Designing a minibinder for hypoxanthine phosphoribosyltransferase

Target, hypoxanthine phosphoribosyltransferase from Gemmatimonadota: MPAGPSYGCRGRHNPPAGPACRCRARHSAWRSGSSREQDSRPLGSDPVPFHPHHYAKGTGVSDIDLAATRNGRLRRVVYSAGEIRRRVSELGREIGEAYAAEDDVLVLGMLKGSFIFVADLVREIPIPIHVDFLVAGSYGKRMTSSGEVRLFYNPQTSIAGRNVILVEDIIDSGNTLLRVLPALQQGEPASLEVCTLLHKRLIRLPKDARWVGFDAPGEFLVGYGLDFGEDFRHLPYIGAM

Starting binder: MITSDEFYEIAKDFFDKYVKKGEVNDIDLIGNLYRIADQIEFYLKGGYPVSDELLELYEEIKDEIAKYEE

Computed backbone of the complex, before any changes:
């Protein structure tokens, strides 16, 4: 076995100060302003002291106030923001160790649920990568009859020859992966792997996820991108309803 | 682990609130239906008890998903 020239480039970070950062231009698509601030203050006082620091305050009972909305309330926190951050950092390193810096790596995030996970994960991968997204929805006549064109990534036109990592927020039964993986494979990537933040391990897929953040308990999880009725998606942690 | 009976209450409330009032056209709501179906399948594949009510709801959810996929 030759000593292989592996120079430990794997895992080595390579923060490319992108060569020519073209930061000119500001585009002008802007919204004019706005706002109707209606804060008419009572007489006799300076500006109302509402301050953003209200947002940061843990009142000491904040865990009891975890997310109660019109769609339900959380029963407990399953993975804290800190636990998620540490695990996502480990995943990013593990991914960087799997590829050479010269590989053409494309991270595909499944919208919408994985968007926070992808945003955090890709900043922890210490090799050059590209990032894109995919919506795994049906485009049957009913969706089209609403008159809206839906834009999403077409795997057959942009993944050929690339090392693709599909990023999911959660794998439950694997039904979504069973639909999406064959479609991506038809785009003839050089490799196709799956990274998921959460996995319920009662399923057997034709292709196992290569990286798994956490085992998921048998509860309905929300937060950190996972929603229910649009609620909870923004939470910095994962909770169980 | 939440039991299938406890999950039925969550899933039924969602279905009554969002699906029974009309077609589900929002991609987030459809995504929620997929995840509800996946949770029910988790119980079935794991051999956990599943009530007739939850099985009936599962069929209704699959029917709604099928409308979206057409």
């Amino acid at each position: 076995m030759p000593a292989g020239p592996s120079y430990g480039c794997r895992g080595r970070h390579n923060p490319p100060a992108g060569p020519a950062c073209r930061c000119r231009a500001r585009h002008s698509a802007w919204r004019s302003g706005s706002s109707r601030e209606q804060d008419s203050r009572p007489l006799g006082s300076d500006p109302v002291p509402f301050h953003p620091h209200h947002y940061a305050k843990g009142t000491g009972v904040s865990d009891i106030d975890l997310a109660a909305t019109r769609n339900g309330r959380l029963r407990r926190v399953v993975y804290s923001a800190g636990e998620i951050r540490r695990r996502v950092s480990e995943l990013g390193r593990e991914i960087g160790e799997a590829y050479a810096a010269e590989d053409d790596v494309l991270v595909l995030g499944m919208l919408k649920g994985s968007f926070i996970f992808v945003a955090d994960l890709v900043r922890e991968i210490p090799i050059p990568i590209h990032v894109d997204f995919l919506v795994a929805g049906s485009y049957g006549k009913r969706m089209t009859s609403s008159g809206e064109v839906r834009l999403f990534y077409n795997p057959q036109t942009s993944i050929a020859g690339r090392n693709v990592i599909l990023v999911e927020d959660i794998i439950d039964s694997g039904n979504t992966l069973l639909r999406v993986l064959p479609a991506l494979q038809q785009g003839e990537p050089a490799s196709l792997e799956v990274c998921t933040l959460l996995h319920k391990r009662l399923i057997r897929l034709p292709k196992d996820a290569r990286w798994v953040g956490f085992d998921a308990p048998g509860e309905f999880l929300v937060g950190y991108g996972l929603d229910f009725g649009e609620d909870f998606r923004h939470l910095p942690y994962i909770g169980a309803m | 682990m939440i039991t299938s009976d406890e999950f039925y209450e969550i899933a039924k409330d969602f279905f009554d609130k969002y699906v029974k009032k009309g077609e589900v056209n929002d991609i987030d709501l459809i995504g929620n239906l997929y995840r509800i179906a996946d949770q029910i399948e988790f119980y079935l594949k794991g051999g956990y008890p599943v009530s007739d009510e939850l099985l009936e709801l599962y069929e209704e959810i699959k029917d709604e998903i099928a409308k979206y996929e057409e």

Every structure and binding outcome here is computed rather than measured.

Q: The binder's Gln39, in helix 2, hydrogen-bonds to the target's Lys200 and Gly218 backbone. Verdict on Gln39 to Leu?

A: Neutral, by prediction. Leucine lies against target Gly218, Glu219 and Phe220, perhaps trading hydrogen bonds for equally useful packing. The starting binder remains the working design.

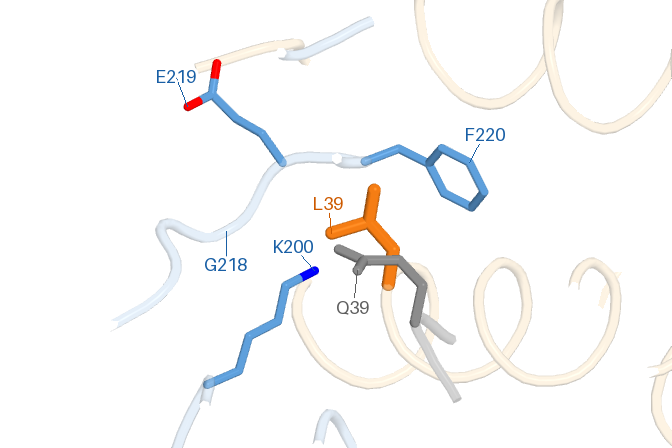
Gln39 to Leu (old side chain gray, new orange) beside target Lys200, Gly218 and Phe220 (blue). Dashes in these pictures mark polar contacts in a single prediction; the text follows the consensus of the predictions, so the two can differ.

Q: Binder Lys17 bonds to target Arg70's backbone, Ile27 grazes target Val135, and Arg35, in helix 2, meets target Ile170 and Phe220 while bonding to Leu221's backbone. How is binding affected by Lys17 to Gln, Ile27 to Tyr and Arg35 to Trp?

A: Very negatively, the prediction says. The mutant has no reliable placement and is dropped. Tryptophan may suit arginine's site poorly, but the edits are not separated.

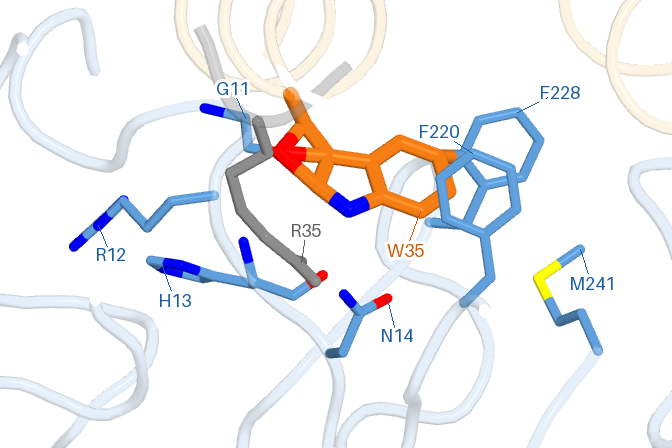
Arg35 to Trp, with target Phe220, Phe228 and Met241.

Q: Binder loop residue Asp28 forms salt bridges with target Lys112 and Arg233. Asn32 bonds to target Asp227 and Gly229, Glu41 bonds to target Ser173 and Asn175, and Glu70 brushes target Ser138. Would Asp28 to Glu, Asn32 to Met, Glu41 to Gln and Glu70 to Gln hurt binding?

A: Yes, they are predicted to hurt. The binder shifts and those salt bridges and hydrogen bonds vanish, a loss that methionine's packing on target Asp227 and Phe228 apparently cannot repay. None is kept.

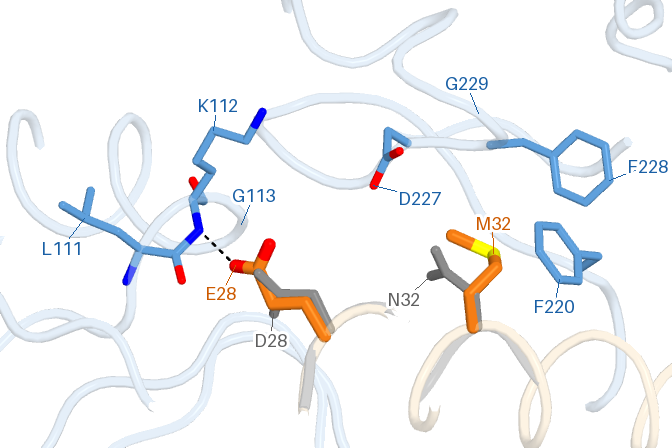
Asp28 to Glu and Asn32 to Met, with target Lys112, Asp227 and Phe228.

Q: In helix 1, binder Phe14 rests on target Phe228 and Tyr18 bonds to target Asn71; in helix 3, Tyr68 meets target Gly137 and Ser138. Is a mutant with Phe14 to Leu, Tyr18 to Leu, Asn32 to Gln and Tyr68 to Ile stronger, weaker or unchanged?

A: No change is predicted. Leu14 still covers target Phe228 and Gln32 touches Gly229, while Leu18 and Ile68 contribute little. The lost hydrogen bonds seem dispensable in this combination. The working design stands.

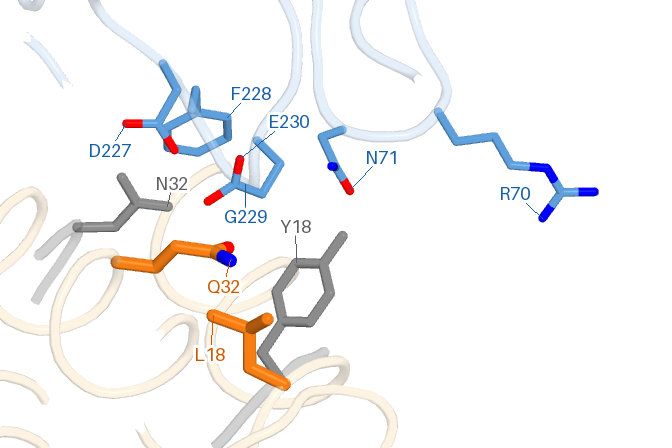
Asn32 to Gln and Tyr18 to Leu, with target Asn71, Asp227 and Gly229.

Q: Binder Phe14 and Asn32 both contact target Phe228, while Tyr68 and Glu70 lie by target Ser138. Is complex formation favoured by Phe14 to Glu, Asn32 to His, Tyr68 to Gln and Glu70 to Tyr?

A: Strongly disfavoured in the model, so all are discarded. The binder moves, His32 loses asparagine's bonds, and Glu14 brings negative charge near target Asp227. That repulsion, absent with leucine, may contribute.

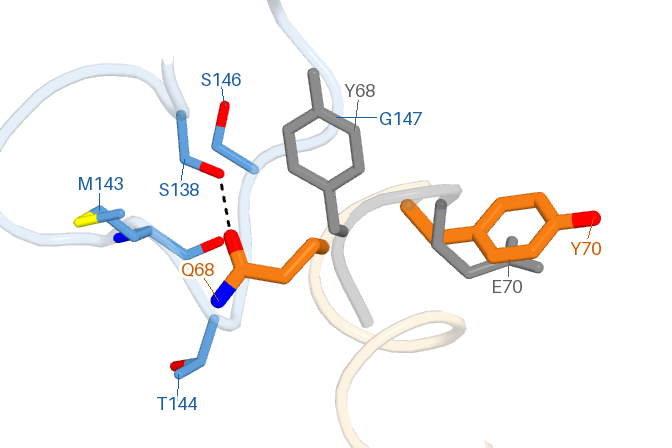
Tyr68 to Gln and Glu70 to Tyr, near target Ser138 and Met143.

Q: Binder Asp28 pairs with target Lys112 and Arg233, Arg35 bonds to target Leu221, and Lys67 skims target Arg142. Verdict on Asp28 to Lys, Arg35 to Phe and Lys67 to Asp?

A: Predicted to be highly detrimental, and not kept. No dependable complex emerges. Reversing a salt-bridging charge and removing arginine's hydrogen bond are both plausible causes.

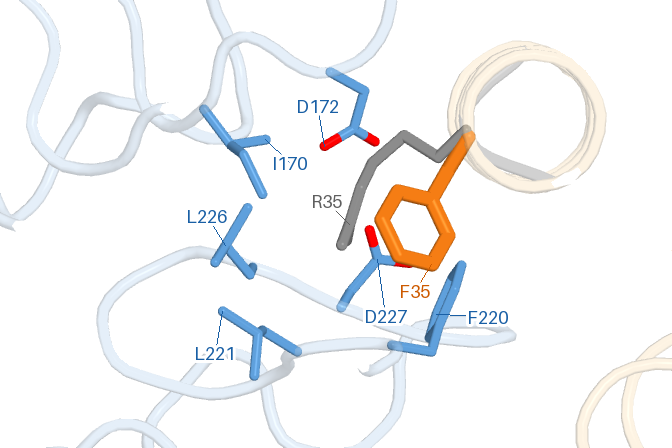
Arg35 to Phe, with target Ile170, Phe220 and Leu221.

Q: Binder Tyr34, in helix 2, only grazes target Arg179. How is binding affected by Tyr34 to Arg?

A: Positively, by prediction, and this becomes the working design. Arg34 sits near the similarly charged Arg179, which does not explain the gain. The benefit may be indirect: the binder shifts, bringing its Ile27 onto target Gly229 and Glu230, although Asp28 loses its bridge to Lys112.

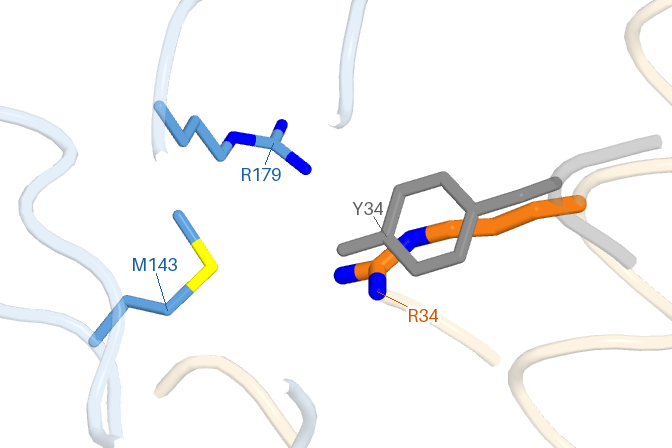
Tyr34 to Arg, with target Met143 and Arg179.

Q: Binder Ile2's backbone bonds to target Glu219, Asp13 has no steady partner, and Ile36, in helix 2, lies on target Phe228. Would Ile2 to Met, Asp13 to Glu and Ile36 to Phe hurt binding?

A: No, likely no real effect. Met2 reaches target Met241, Glu13 pairs with Arg73, and Phe36 spans Phe220 and Phe228. Lost hydrogen bonds to target Glu219 and Asn71 may offset these gains. The edits are set aside.

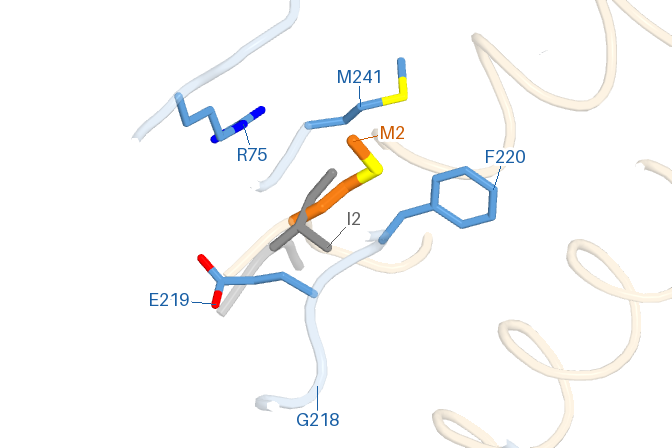
Ile2 to Met, with target Arg75, Glu219 and Met241.

Q: Binder Ile2 bonds to target Glu219, Ile10 in helix 1 contacts target Phe228 and Met241, and Gln39 bonds to target Lys200. Where do Ile2 to Met, Ile10 to Leu and Gln39 to Leu belong: stronger binder, weaker binder or no change?

A: Stronger binder, as modelled, and all three join the working design. Met2 meets target Arg75, Leu10 keeps isoleucine's partners, and Leu39 covers Gly218 through Phe220. Binder Arg35 gains a bond to target Asp227's backbone. Better hydrophobic fit is plausible, but no single edit earns the credit.

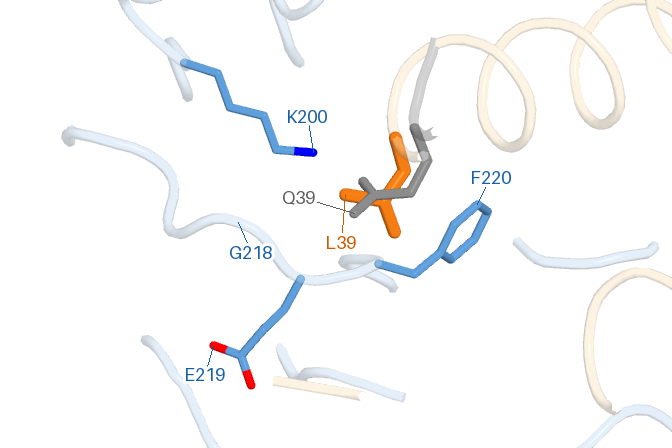
Gln39 to Leu, with target Lys200, Glu219 and Phe220.

Q: Binder Arg35 now lies against target Phe220 and bonds to the Leu221 and Asp227 backbones. Is complex formation favoured by Arg35 to Phe alone?

A: Heavily disfavoured, by prediction, with no trustworthy pose, so arginine stays. A phenyl ring can pack but cannot donate hydrogen bonds to backbone carbonyls, which this site probably requires.

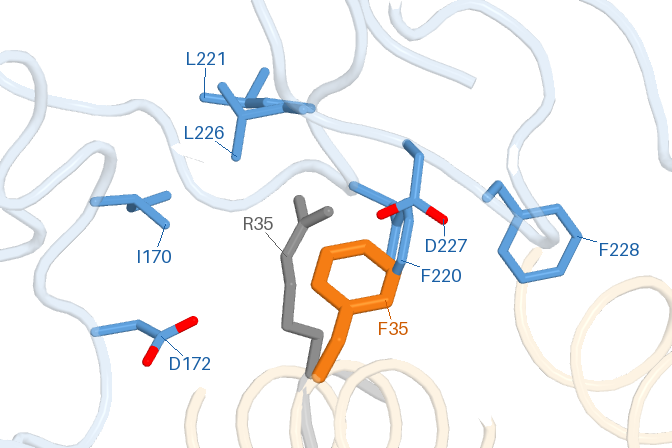
Arg35 to Phe, with target Phe220, Leu221 and Asp227.

Q: Binder Ile36 contacts target Phe228. Verdict on Ile36 to Phe alone?

A: Neutral in the model, and not adopted. The ring also reaches target Phe220, so there seems to be room for it, but the extra contact brings no clear benefit.

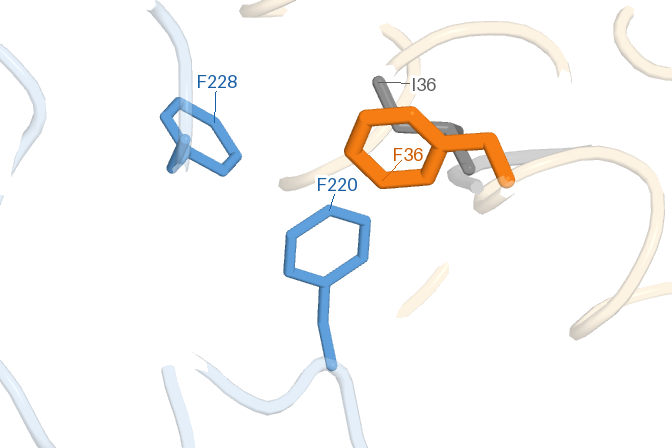
Ile36 to Phe, with target Phe220 and Phe228.

Q: Binder Asn25, in a loop, has no lasting target contact. How is binding affected by Asn25 to Asp?

A: It isn't, really, in the prediction. Aspartate just brushes target Arg70, probably too loosely for the opposite charges to matter. Asn25 stays.

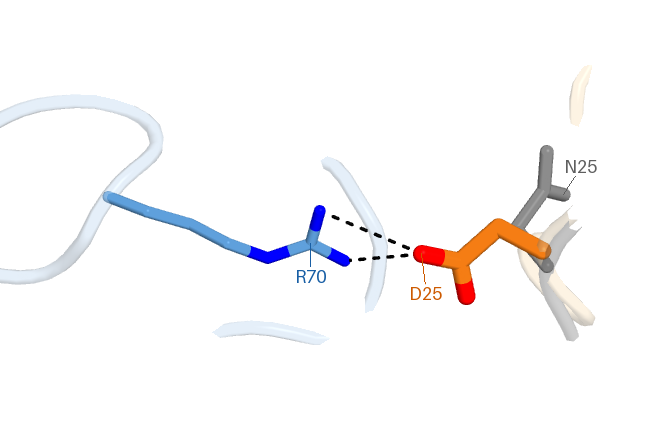
Asn25 to Asp, near target Arg70.

Q: Binder Phe14 covers target Phe228, Asn32 bonds to target Asp227 and Gly229, and Glu41 and Tyr43 skim target Ser173 and Gly218 respectively. Would Phe14 to Leu, Asn32 to Arg, Glu41 to Asp and Tyr43 to Arg hurt binding?

A: Yes, they are predicted to hurt badly. The mutant finds no convincing pose and is dropped. Leu14 was tolerated earlier, so the others are likelier causes; arginine may be too long for position 32.

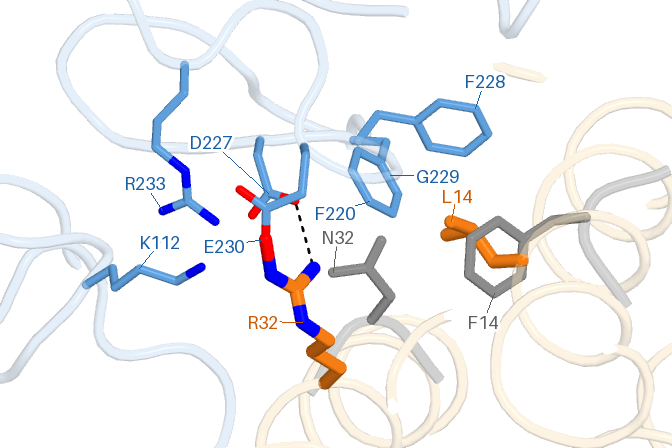
Asn32 to Arg and Phe14 to Leu, with target Asp227, Phe228 and Gly229.

Q: Binder Lys17 bonds to target Arg70 and Asn71, Asp38 in helix 2 bonds to target Ser173 beside Asp172, and Leu39 covers target Gly218 through Phe220. Do Lys17 to Glu, Asp38 to Ala and Leu39 to Phe give a stronger binder, a weaker one or no change?

A: A much weaker predicted binder, which is discarded. Glu17 pairs with target Arg70 and Phe39 adds Lys200, but Ala38 loses the Ser173 bond and the binder shifts. The missing bond or the bulkier ring could be responsible.

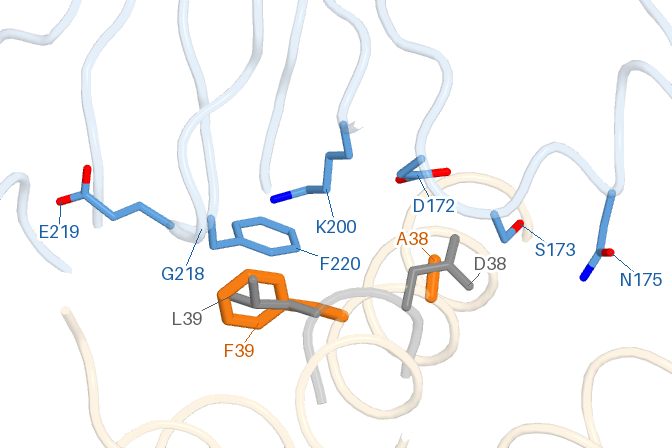
Leu39 to Phe and Asp38 to Ala, with target Ser173, Lys200 and Phe220.

Q: Binder Asp26 grazes target Lys112 and Glu230, Asp38 bonds to target Ser173, and Glu69 pairs with target Arg179. Is complex formation favoured by Asp26 to Tyr, Asp38 to Leu and Glu69 to Gly?

A: Sharply disfavoured in the model; none is retained. Tyr26 bonds to target Asp227 and Gly229, but the binder moves and its Ile27 leaves Gly229 and Glu230. Losing the Ser173 bond and Arg179 salt bridge may outweigh tyrosine's additions.

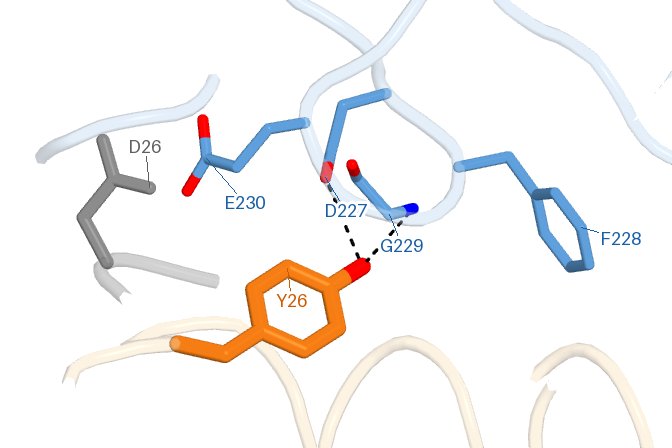
Asp26 to Tyr, with target Asp227, Gly229 and Glu230.

Q: Binder Asp26 brushes target Lys112, Arg34 neighbours target Arg179, and Arg35 bonds to the target's backbone. Verdict on Asp26 to Asn, Arg34 to His and Arg35 to Ile?

A: Severely detrimental, by prediction, and rejected. As with every Arg35 replacement so far, no credible pose results, suggesting that its lost hydrogen bonds are again the problem.

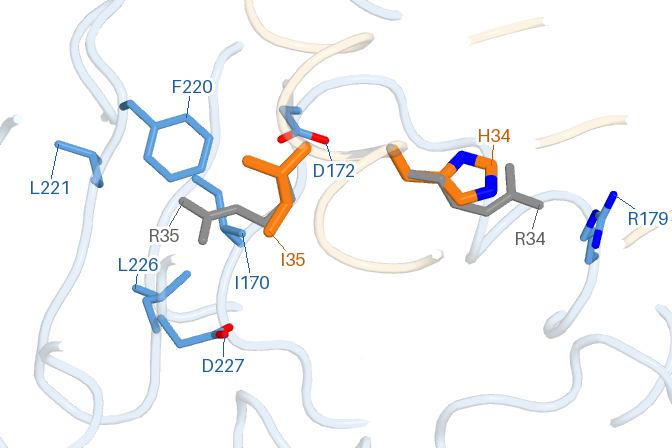
Arg35 to Ile and Arg34 to His, with target Arg179, Leu221 and Asp227.

Q: Binder Asp13 and Val24 lack steady partners, Asp26 skims target Lys112 and Glu230, and Ile36 contacts target Phe228. How is binding affected by Asp13 to Glu, Val24 to Thr, Asp26 to Asn and Ile36 to Phe?

A: Positively, the model says, and all four enter the working design. The longer Glu13 pairs with target Arg73 and touches Phe228, while Phe36 spans Phe220 and Phe228. Thr24 and Asn26 add no contacts. Phe36 alone was neutral, so the gain probably involves the other edits.

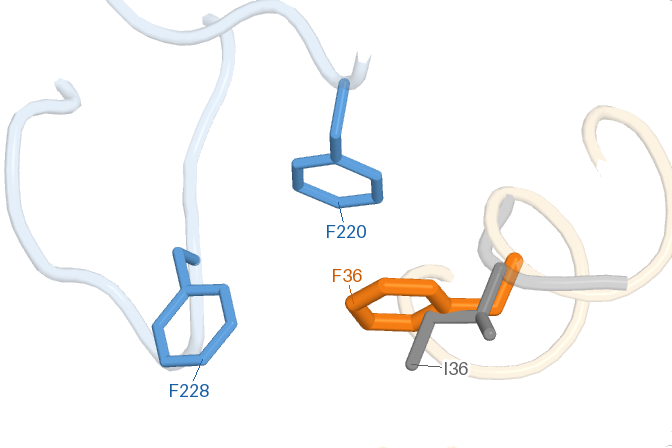
Ile36 to Phe, with target Phe220 and Phe228.

Q: Binder Met1 rests on target Gly218; in helix 3, Glu64 has no steady partner and Ala66's backbone bonds to target Arg142. Would Met1 to Ile, Glu64 to Asp and Ala66 to Arg hurt binding?

A: Yes, they are predicted to hurt, and are left out. Ile1 keeps its contact, but Arg66 loses the bond, possibly because the positive side chains repel. Binder Glu13 also slips off target Phe228.

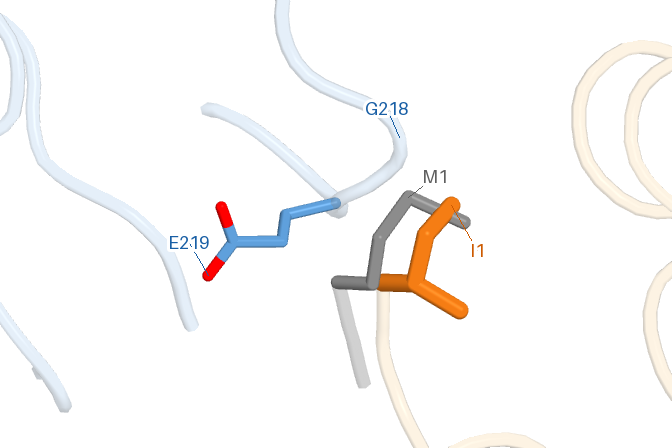
Met1 to Ile, with target Gly218 and Glu219.

The best design overall carries Ile2 to Met, Ile10 to Leu, Asp13 to Glu, Val24 to Thr, Asp26 to Asn, Tyr34 to Arg, Ile36 to Phe and Gln39 to Leu. It is predicted to bind far better than the starting binder, with a confidently modelled interface.

Final binder: MMTSDEFYELAKEFFDKYVKKGETNNIDLIGNLRRFADLIEFYLKGGYPVSDELLELYEEIKDEIAKYEE

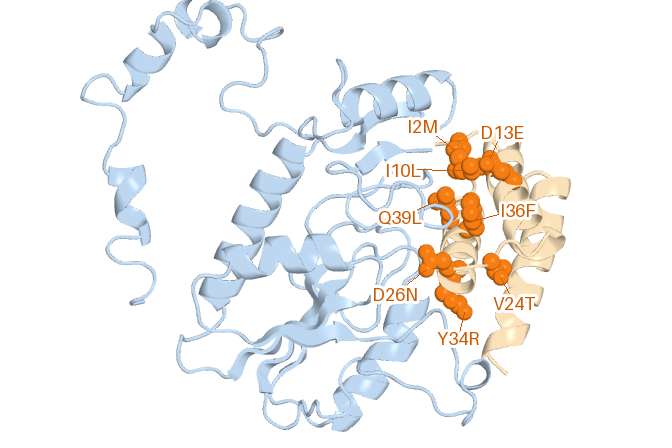
The final complex, target pale blue and binder pale orange, with changed side chains as orange spheres.

The predictions favour hydrophobic side chains at binder positions 10, 14, 36 and 39 over the target loop bearing Phe220 and Phe228, with Phe42 against target Leu202. The clearest requirement is binder Arg35, bonding to the target's Leu221 and Asp227 backbones. Arginine at 34 also helps, for unclear reasons.

Around this core, the models support polar partners: binder Asn32 for target Asp227 and Gly229, Asp38 for target Ser173, and glutamates at 6, 13 and 69 for target Arg75, Arg73 and Arg179. Above all, they argue against hydrophobic replacements at 35. With less certainty, since these edits came in groups, they also discourage negative charge at 14, arginine at 32 and nonpolar residues at 38.